Nanobody design against the antiterminator Rof

The target was Rof from Gammaproteobacteria, a transcriptional antiterminator, and the binder was a 126-residue nanobody.

Target sequence: MNDDSYTPIDCGVHDQLELACMRGLAMRLTTESECLTGVPLTTRTSPERAEWLVFQLASGKREIRLDHIRKLEPLDGRQTSEPIVFAPQR

Starting nanobody: EVQLVESGGGLVQAGDSLRLSCTASGRTSRNRAMAWFRQAPGKEREFVSVILPLVAVTDYADSVRGRFSISADSAKNTVYLQMNSLKPEDTAVYYCAVARPGVRFGSRPPEDYEHWGQGTQVTVSS

In silico complex, binder last:
């Protein structure tokens, strides 16, 4: 039994994430357990009120709970936004 | 300046396969989407498929999903469209194009694309 309760992310970070989804460019997503490349599409709220990023990979869409994301960063240096840091890397 | 050249079109029978190629002769960023469109006589140019080569993310029009497959070979500056199970309604001139700077992945209006090739004819007879 492992109770993984959702913790809302900082609202400023959430705003940056929304902008990244609107821009729809290639990014690297780092979570607690993996590193993915793809395109951020949108966020959604699940029935238990946790919020998820819908991330498009070459293999298909993945949904990643926002509180498991560590960083979302551009794959090339042409994006105008800075990397989005959800939690400092240890 | 980027110039795109399509090739691989031809006359085939329904059920056949064809592979189209789109080769860029200038510099393109792998972080700009490349798309195939098609235009049948008397119709507007319509979206077929798109790829973002940097991450190999793809999308397809519903009318071709499951039959067509888009891929890229960055070493050759080439994007391919593998067309299987061809139908007479696939008859069209096929064009490739590059998404304009800043256009999000998955955009379908032709107005969001530039550097259009001259096109390659695909004719599918019954």
């Amino acid at each position: 039994m492992n109770d993984d309760s959702y913790t809302p992310i900082d609202c400023g970070v959430h705003d940056q994430l929304e902008l990244a989804c609107m821009r729809g460019l290639a990014m690297r997503l780092t979570t607690e357990s993996e590193c993915l490349t793809g395109v951020p599409l949108t966020t959604r709220t699940s029935p238990e009120r946790a919020e998820w990023l819908v991330f498009q990979l070459a293999s298909g869409k993945r949904e990643i709970r926002l509180d498991h994301i560590r960083k979302l960063e551009p794959l090339d240096g042409r994006q105008t936004s800075e990397p989005i840091v959800f939690a400092p890397q240890r | 300046e980027v110039q795109l050249v399509e090739s691989g079109g031809g006359l085939v029978q329904a059920g056949d396969s064809l592979r189209l190629s789109c080769t860029a002769s200038g510099r393109t960023s792998r972080n700009r989407a490349m798309a195939w469109f098609r235009q049948a006589p008397g119709k507007e140019r319509e979206f077929v498929s798109v790829i973002l080569p940097l991450v190999a993310v793809t999308d397809y029009a519903d009318s071709v999903r499951g039959r067509f497959s888009i891929s890229a070979d960055s070493a050759k500056n080439t994007v391919y469209l593998q067309m299987n199970s061809l139908k007479p309604e696939d008859t069209a001139v096929y064009y490739c194009a590059v998404a304009r700077p800043g256009v999000r992945f998955g955009s379908r209006p032709p107005e969001d694309y530039e550097h259009w090739g001259q096109g390659t004819q695909v004719t599918v007879s019954s």

The site on Rof comprised a helical stretch from Cys21 to Arg23, the following loop through Ala26, strand residues including Val39, Leu41, Gln56 and Leu57, and loop residues at Ala58 and around Leu75. Numbering runs sequentially along each chain and follows no antibody scheme; CDR1, CDR2 and CDR3 are the nanobody's binding loops.

All structures here were computed rather than measured, so every effect on binding is a prediction. Each candidate carried one or more swaps in the nanobody and was compared with the working design, the best so far. At first that was the starting nanobody, which had no reliable pose on Rof.

Candidate 1. Put simply, G106T in CDR3 was predicted to make the binder stick to the target more tightly. The new Thr106 made no consistent contact with Rof, so direct contacts did not explain the gain. Threonine is less flexible than glycine and may have steadied the loop. The swap was carried forward.

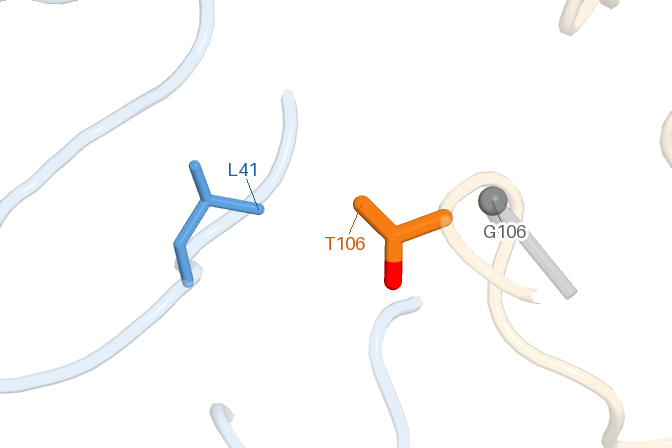
G106T near Rof Leu41, with the old side chain gray, the new one orange and target residues blue. Here and below, any dashes link polar atoms that lie close in one sampled model; the text goes by what most predictions agree on, which may be fewer bonds.

Candidate 2. G102D in CDR3, set against the working design, came out equivalent in predicted binding. Gly102 had grazed Rof Arg23, whereas Asp102 had no lasting contact. An acid near an arginine might suggest a salt bridge, but none appeared, and the swap was not kept.

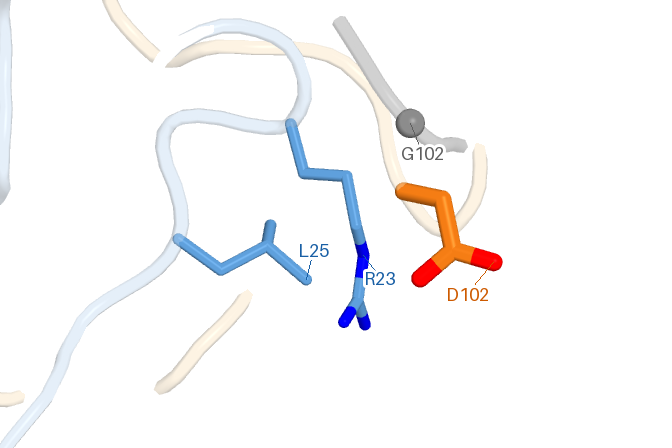
G102D with Rof Arg23 and Leu25.

Candidate 3. For the binder carrying L52E in CDR2, the modelled association was strongly disfavored relative to the working design. Leu52 had lightly touched Rof Ala26 and Val39; with glutamate there was no reliable pose. These nonpolar side chains probably could not compensate a charge for the water it would lose. Leucine stayed.

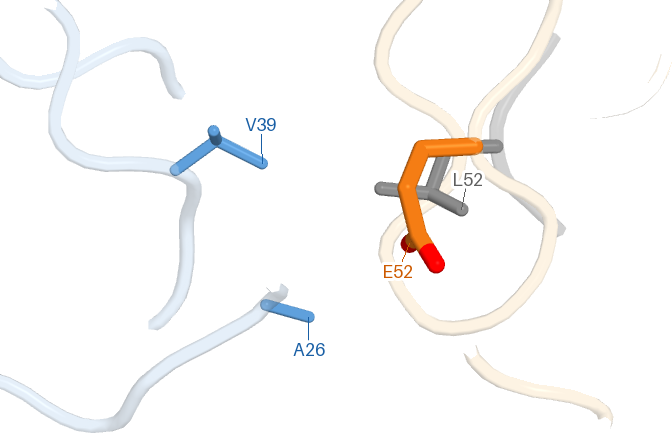
L52E with Rof Ala26 and Val39.

Candidate 4. V55L in CDR2 and F105H in CDR3 together were predicted to make the binder hold much less tightly. Val55 had rested against Rof Ala26, Thr37 and Gly38, and Phe105 against Val39 and Leu41. The variant could not be placed with confidence. Leucine may have been too bulky, or histidine too polar, but the effects could not be separated. Both were dropped.

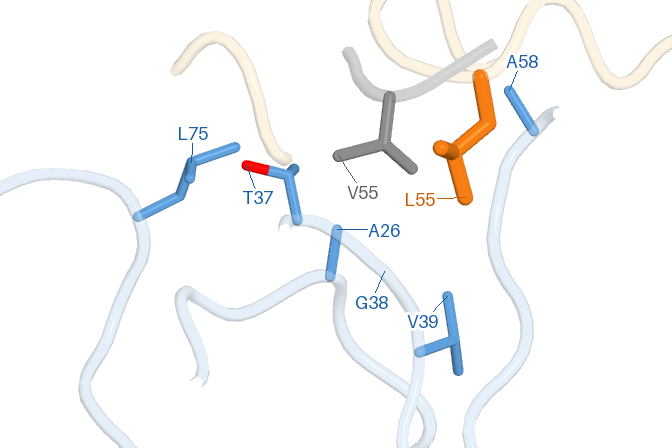
V55L with Rof Ala26, Thr37, Gly38 and Val39.

Candidate 5. A33R in CDR1 with G102D, versus the working design, gave stronger predicted binding. Ala33 had made no regular contact, while Arg33 brushed Rof Arg23 and Gly24. Asp102 lightly touched Met22 as well as Arg23. Elsewhere, binder Asn31 gained packing against Rof Leu25, binder Arg104 gained a backbone-to-backbone hydrogen bond with Rof Met22, and binder Val55 lost its packing on Rof Gly38. Since G102D alone had been neutral, Arg33 appeared necessary for the gain, perhaps by repositioning the loops, though it was never tried alone. Both swaps were kept.

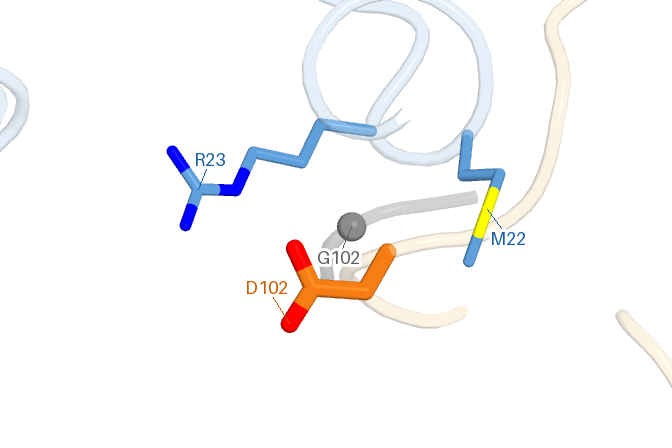
G102D with Rof Met22 and Arg23, the old binder laid onto the new pose.

Candidate 6. With D102Q, the computed association was on par with the working design. Glutamine skimmed Rof Met22 and Arg23 just as aspartate had, suggesting that the negative charge contributed little. Asp102 remained.

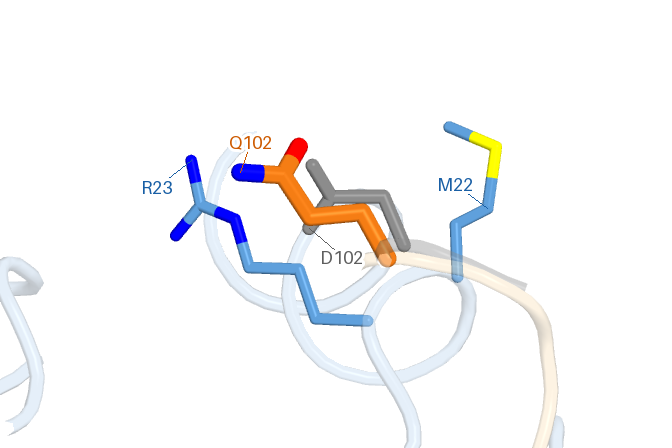
D102Q with Rof Met22 and Arg23.

Candidate 7. In plain terms, R104G in CDR3 was predicted to loosen the binder's grip greatly. Arg104 had packed against Rof Met22 and hydrogen-bonded to the backbones of Met22 and Leu41. Glycine retained only the backbone-to-backbone bond with Met22. The long side chain evidently mattered, offering both a packing surface and a far-reaching hydrogen-bond donor. Arginine stayed.

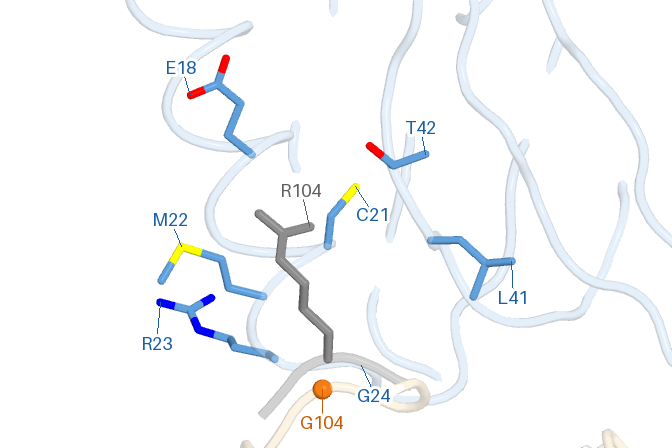
R104G with Rof Cys21, Met22, Arg23 and Leu41.

Candidate 8. R104K with F105Y, compared with the working design, was far weaker in the prediction. No dependable pose remained to show Arg104's contacts with Rof Met22 and Leu41 being replaced, or Phe105's with Val39 and Leu41. Lysine keeps the charge but lacks arginine's flat hydrogen-bonding group, and tyrosine brings a hydroxyl to a greasy patch. Either could have been responsible, and neither was kept.

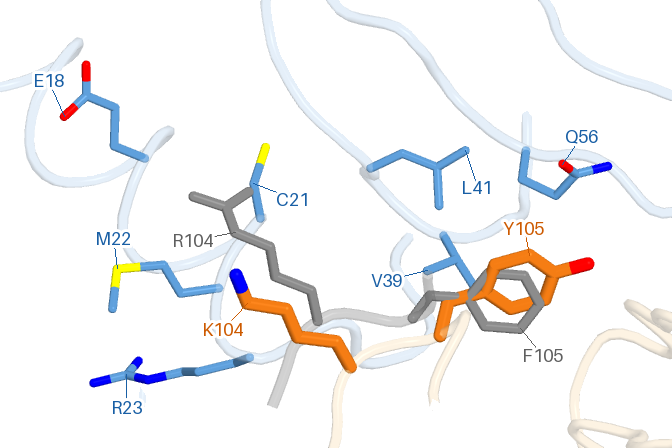
R104K and F105Y with Rof Met22, Val39 and Leu41.

Candidate 9. For the binder carrying V103L and R104G in CDR3, predicted association was heavily disfavored. Val103 and Arg104 had both hydrogen-bonded through their backbones to Rof Met22, and the variant had no convincing pose. R104G had already caused a large loss alone, so little could be concluded about Leu103. The pair was discarded.

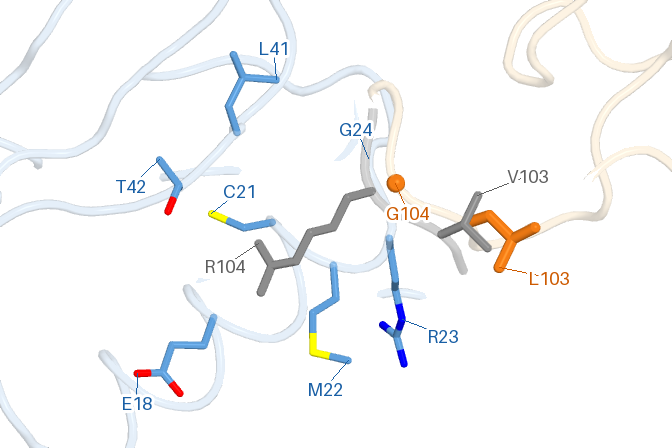
R104G and V103L with Rof Met22, Arg23, Gly24 and Leu41.

Candidate 10. D102P was expected to leave the binder sticking about as before. Where aspartate had only grazed Rof Met22 and Arg23, proline packed against Arg23, and binder Leu52 settled onto Rof Val39. The added packing brought no clear benefit, and position 102 again looked tolerant. Asp102 was retained.

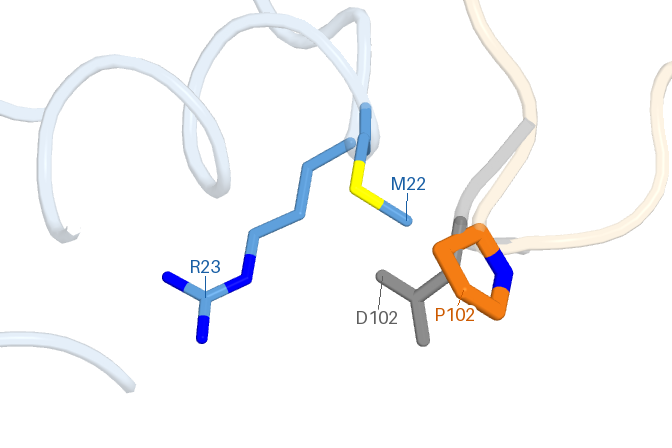
D102P with Rof Met22 and Arg23.

Candidate 11. V55D against the working design was much weaker in modelled binding. Val55 had packed on Rof Ala26, and with aspartate the pose became uncertain. As at position 52, the likely cost was a charge placed against a nonpolar surface. Valine stayed.

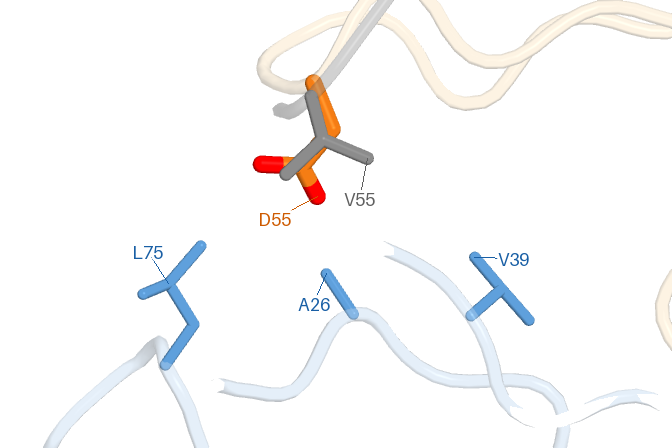
V55D with Rof Ala26, Val39 and Leu75, the variant laid onto the earlier design's pose.

Candidate 12. With N31M in CDR1, the computed association was strongly disfavored relative to the working design. Asn31 had packed against Rof Leu25 and hydrogen-bonded to the backbone of Ala26; the methionine variant had no trustworthy pose. Methionine is longer and lacks the amide, so it probably could not supply that bond. The swap was dropped.

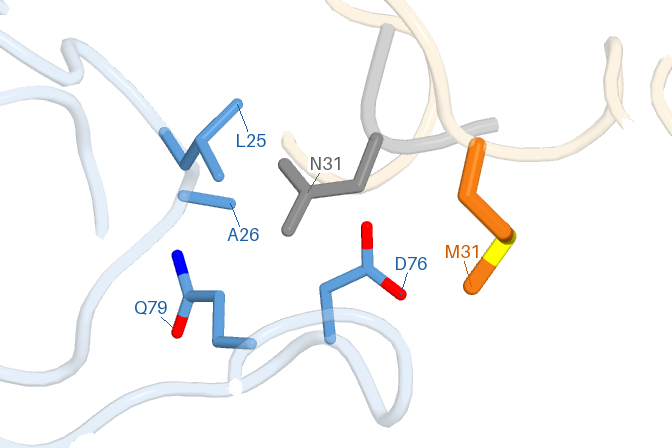
N31M with Rof Leu25, Ala26, Asp76 and Gln79.

Candidate 13. Simply stated, A56I in CDR2 was predicted to make the binder stick less tightly. Alanine and isoleucine each made only glancing contact with Rof Ala58, so the contacts left the loss unexplained. The bulkier, branched residue may have strained the loop. Alanine stayed.

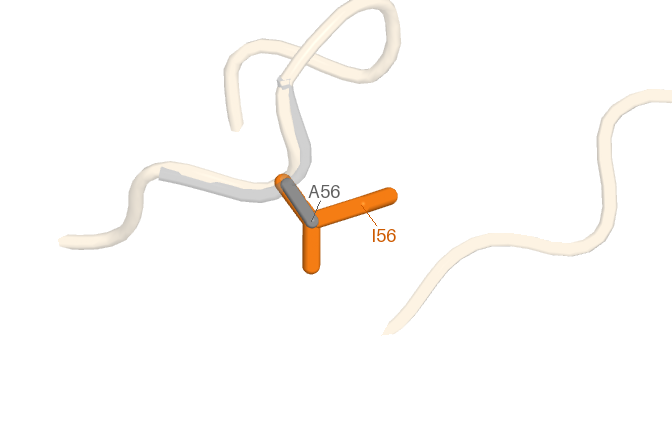
A56I, with no target residue close enough to be drawn.

Candidate 14. L54S in CDR2 with D102E, versus the working design, gave far weaker predicted binding. Leu54 had nestled against Rof Ala26 and Leu75, while Asp102 had only brushed Met22 and Arg23. No reliable pose survived. Given the tolerance at position 102, losing leucine's nonpolar bulk was the likelier cause, though neither swap was isolated. Neither was kept.

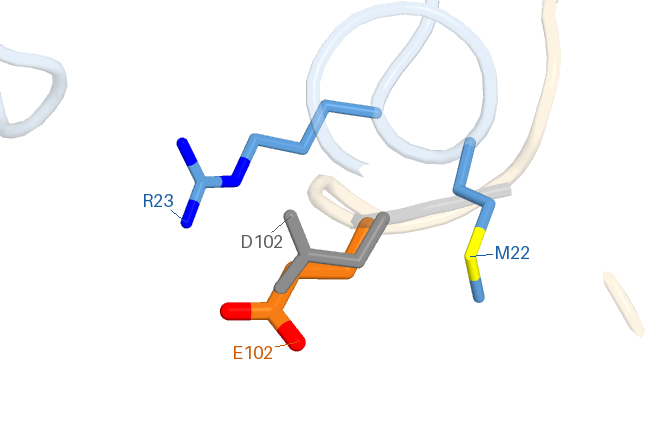
D102E with Rof Met22 and Arg23.

Candidate 15. For the binder carrying V103T, modelled association was strongly favored over the working design. Val103's backbone hydrogen bond with Rof Met22 gave way to light contacts between Thr103 and Met22, Arg23 and Gly24, while binder Leu52 gained packing on Rof Val39. These changes did not fully explain so large a gain. Threonine keeps valine's branched shape but adds a hydroxyl, which may have suited a partly exposed spot. The swap was carried forward.

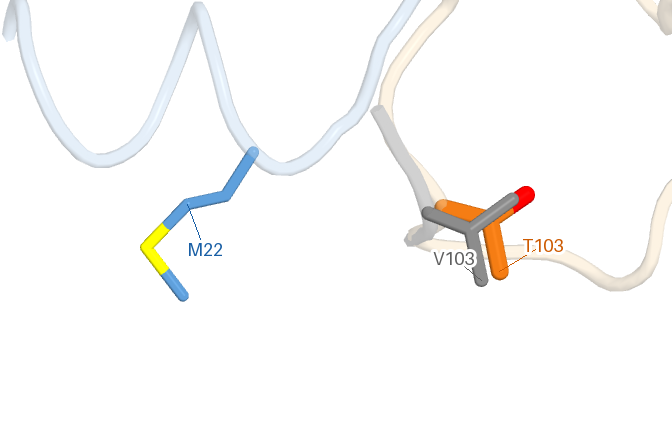
V103T with Rof Met22.

Candidate 16. L52V was predicted to leave the binder holding about as tightly as before. Leucine's packing against Rof Ala26 and Val39 shrank to light touches with valine. Taken with the glutamate result, this suggested that nonpolar character mattered more here than exact size. Leu52 remained.

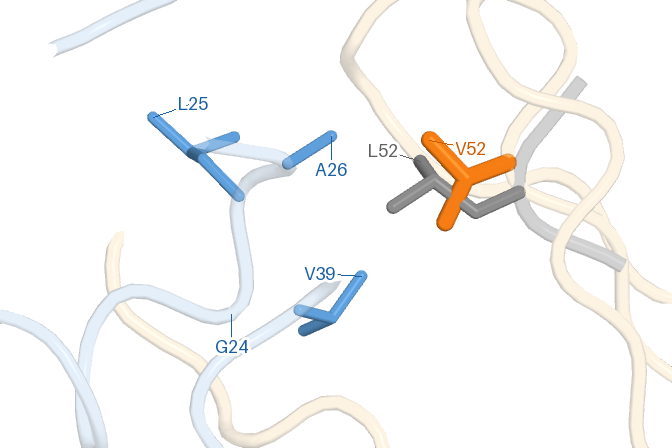
L52V with Rof Ala26 and Val39.

The best design overall was candidate 15, carrying A33R, G102D, V103T and G106T. Its predicted binding was far better than the starting nanobody's, and its modelled interface was confident.

Final nanobody: EVQLVESGGGLVQAGDSLRLSCTASGRTSRNRRMAWFRQAPGKEREFVSVILPLVAVTDYADSVRGRFSISADSAKNTVYLQMNSLKPEDTAVYYCAVARPDTRFTSRPPEDYEHWGQGTQVTVSS

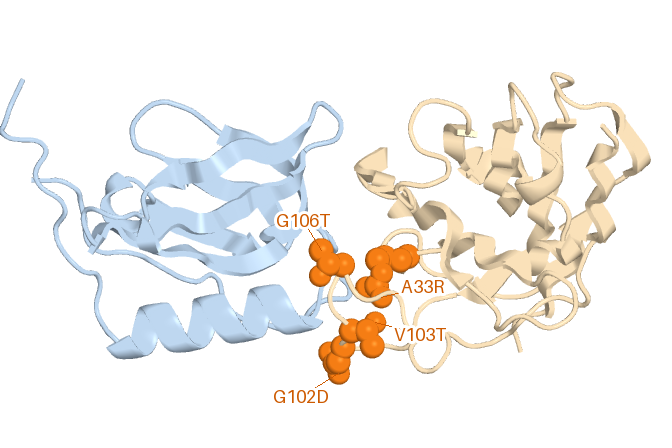
The whole final complex, with Rof pale blue, the binder pale orange and side chains that differ from the start as orange spheres.

For this target, the predictions favored nonpolar packing combined with hydrogen bonds to Rof's backbone. In CDR2, binder Leu52, Leu54 and Val55 covered Rof Ala26, with Leu52 reaching Val39 and Leu54 reaching Leu75, while binder Val57 lay against Rof Gln56 and Leu57. In CDR3, binder Phe105 covered Rof Val39 and Leu41, and binder Thr106 also packed on Leu41. The backbone bonds called for a short amide at binder position 31, bonding to Rof Ala26, and for arginine at 104, spanning Rof Met22 and Leu41. Threonine was favored at 103 and 106, as was Arg33 alongside Asp102, although position 102 accepted varied side chains.

The predictions argued against acids at 52 or 55, extra bulk at 56, methionine at 31 and removal of the Arg104 side chain. Replacing Leu54 or Phe105 with something more polar also looked risky, though those swaps were seen only in pairs. Binder Arg27 remained close to Rof Arg78, a pairing of like charges whose cost was never tested.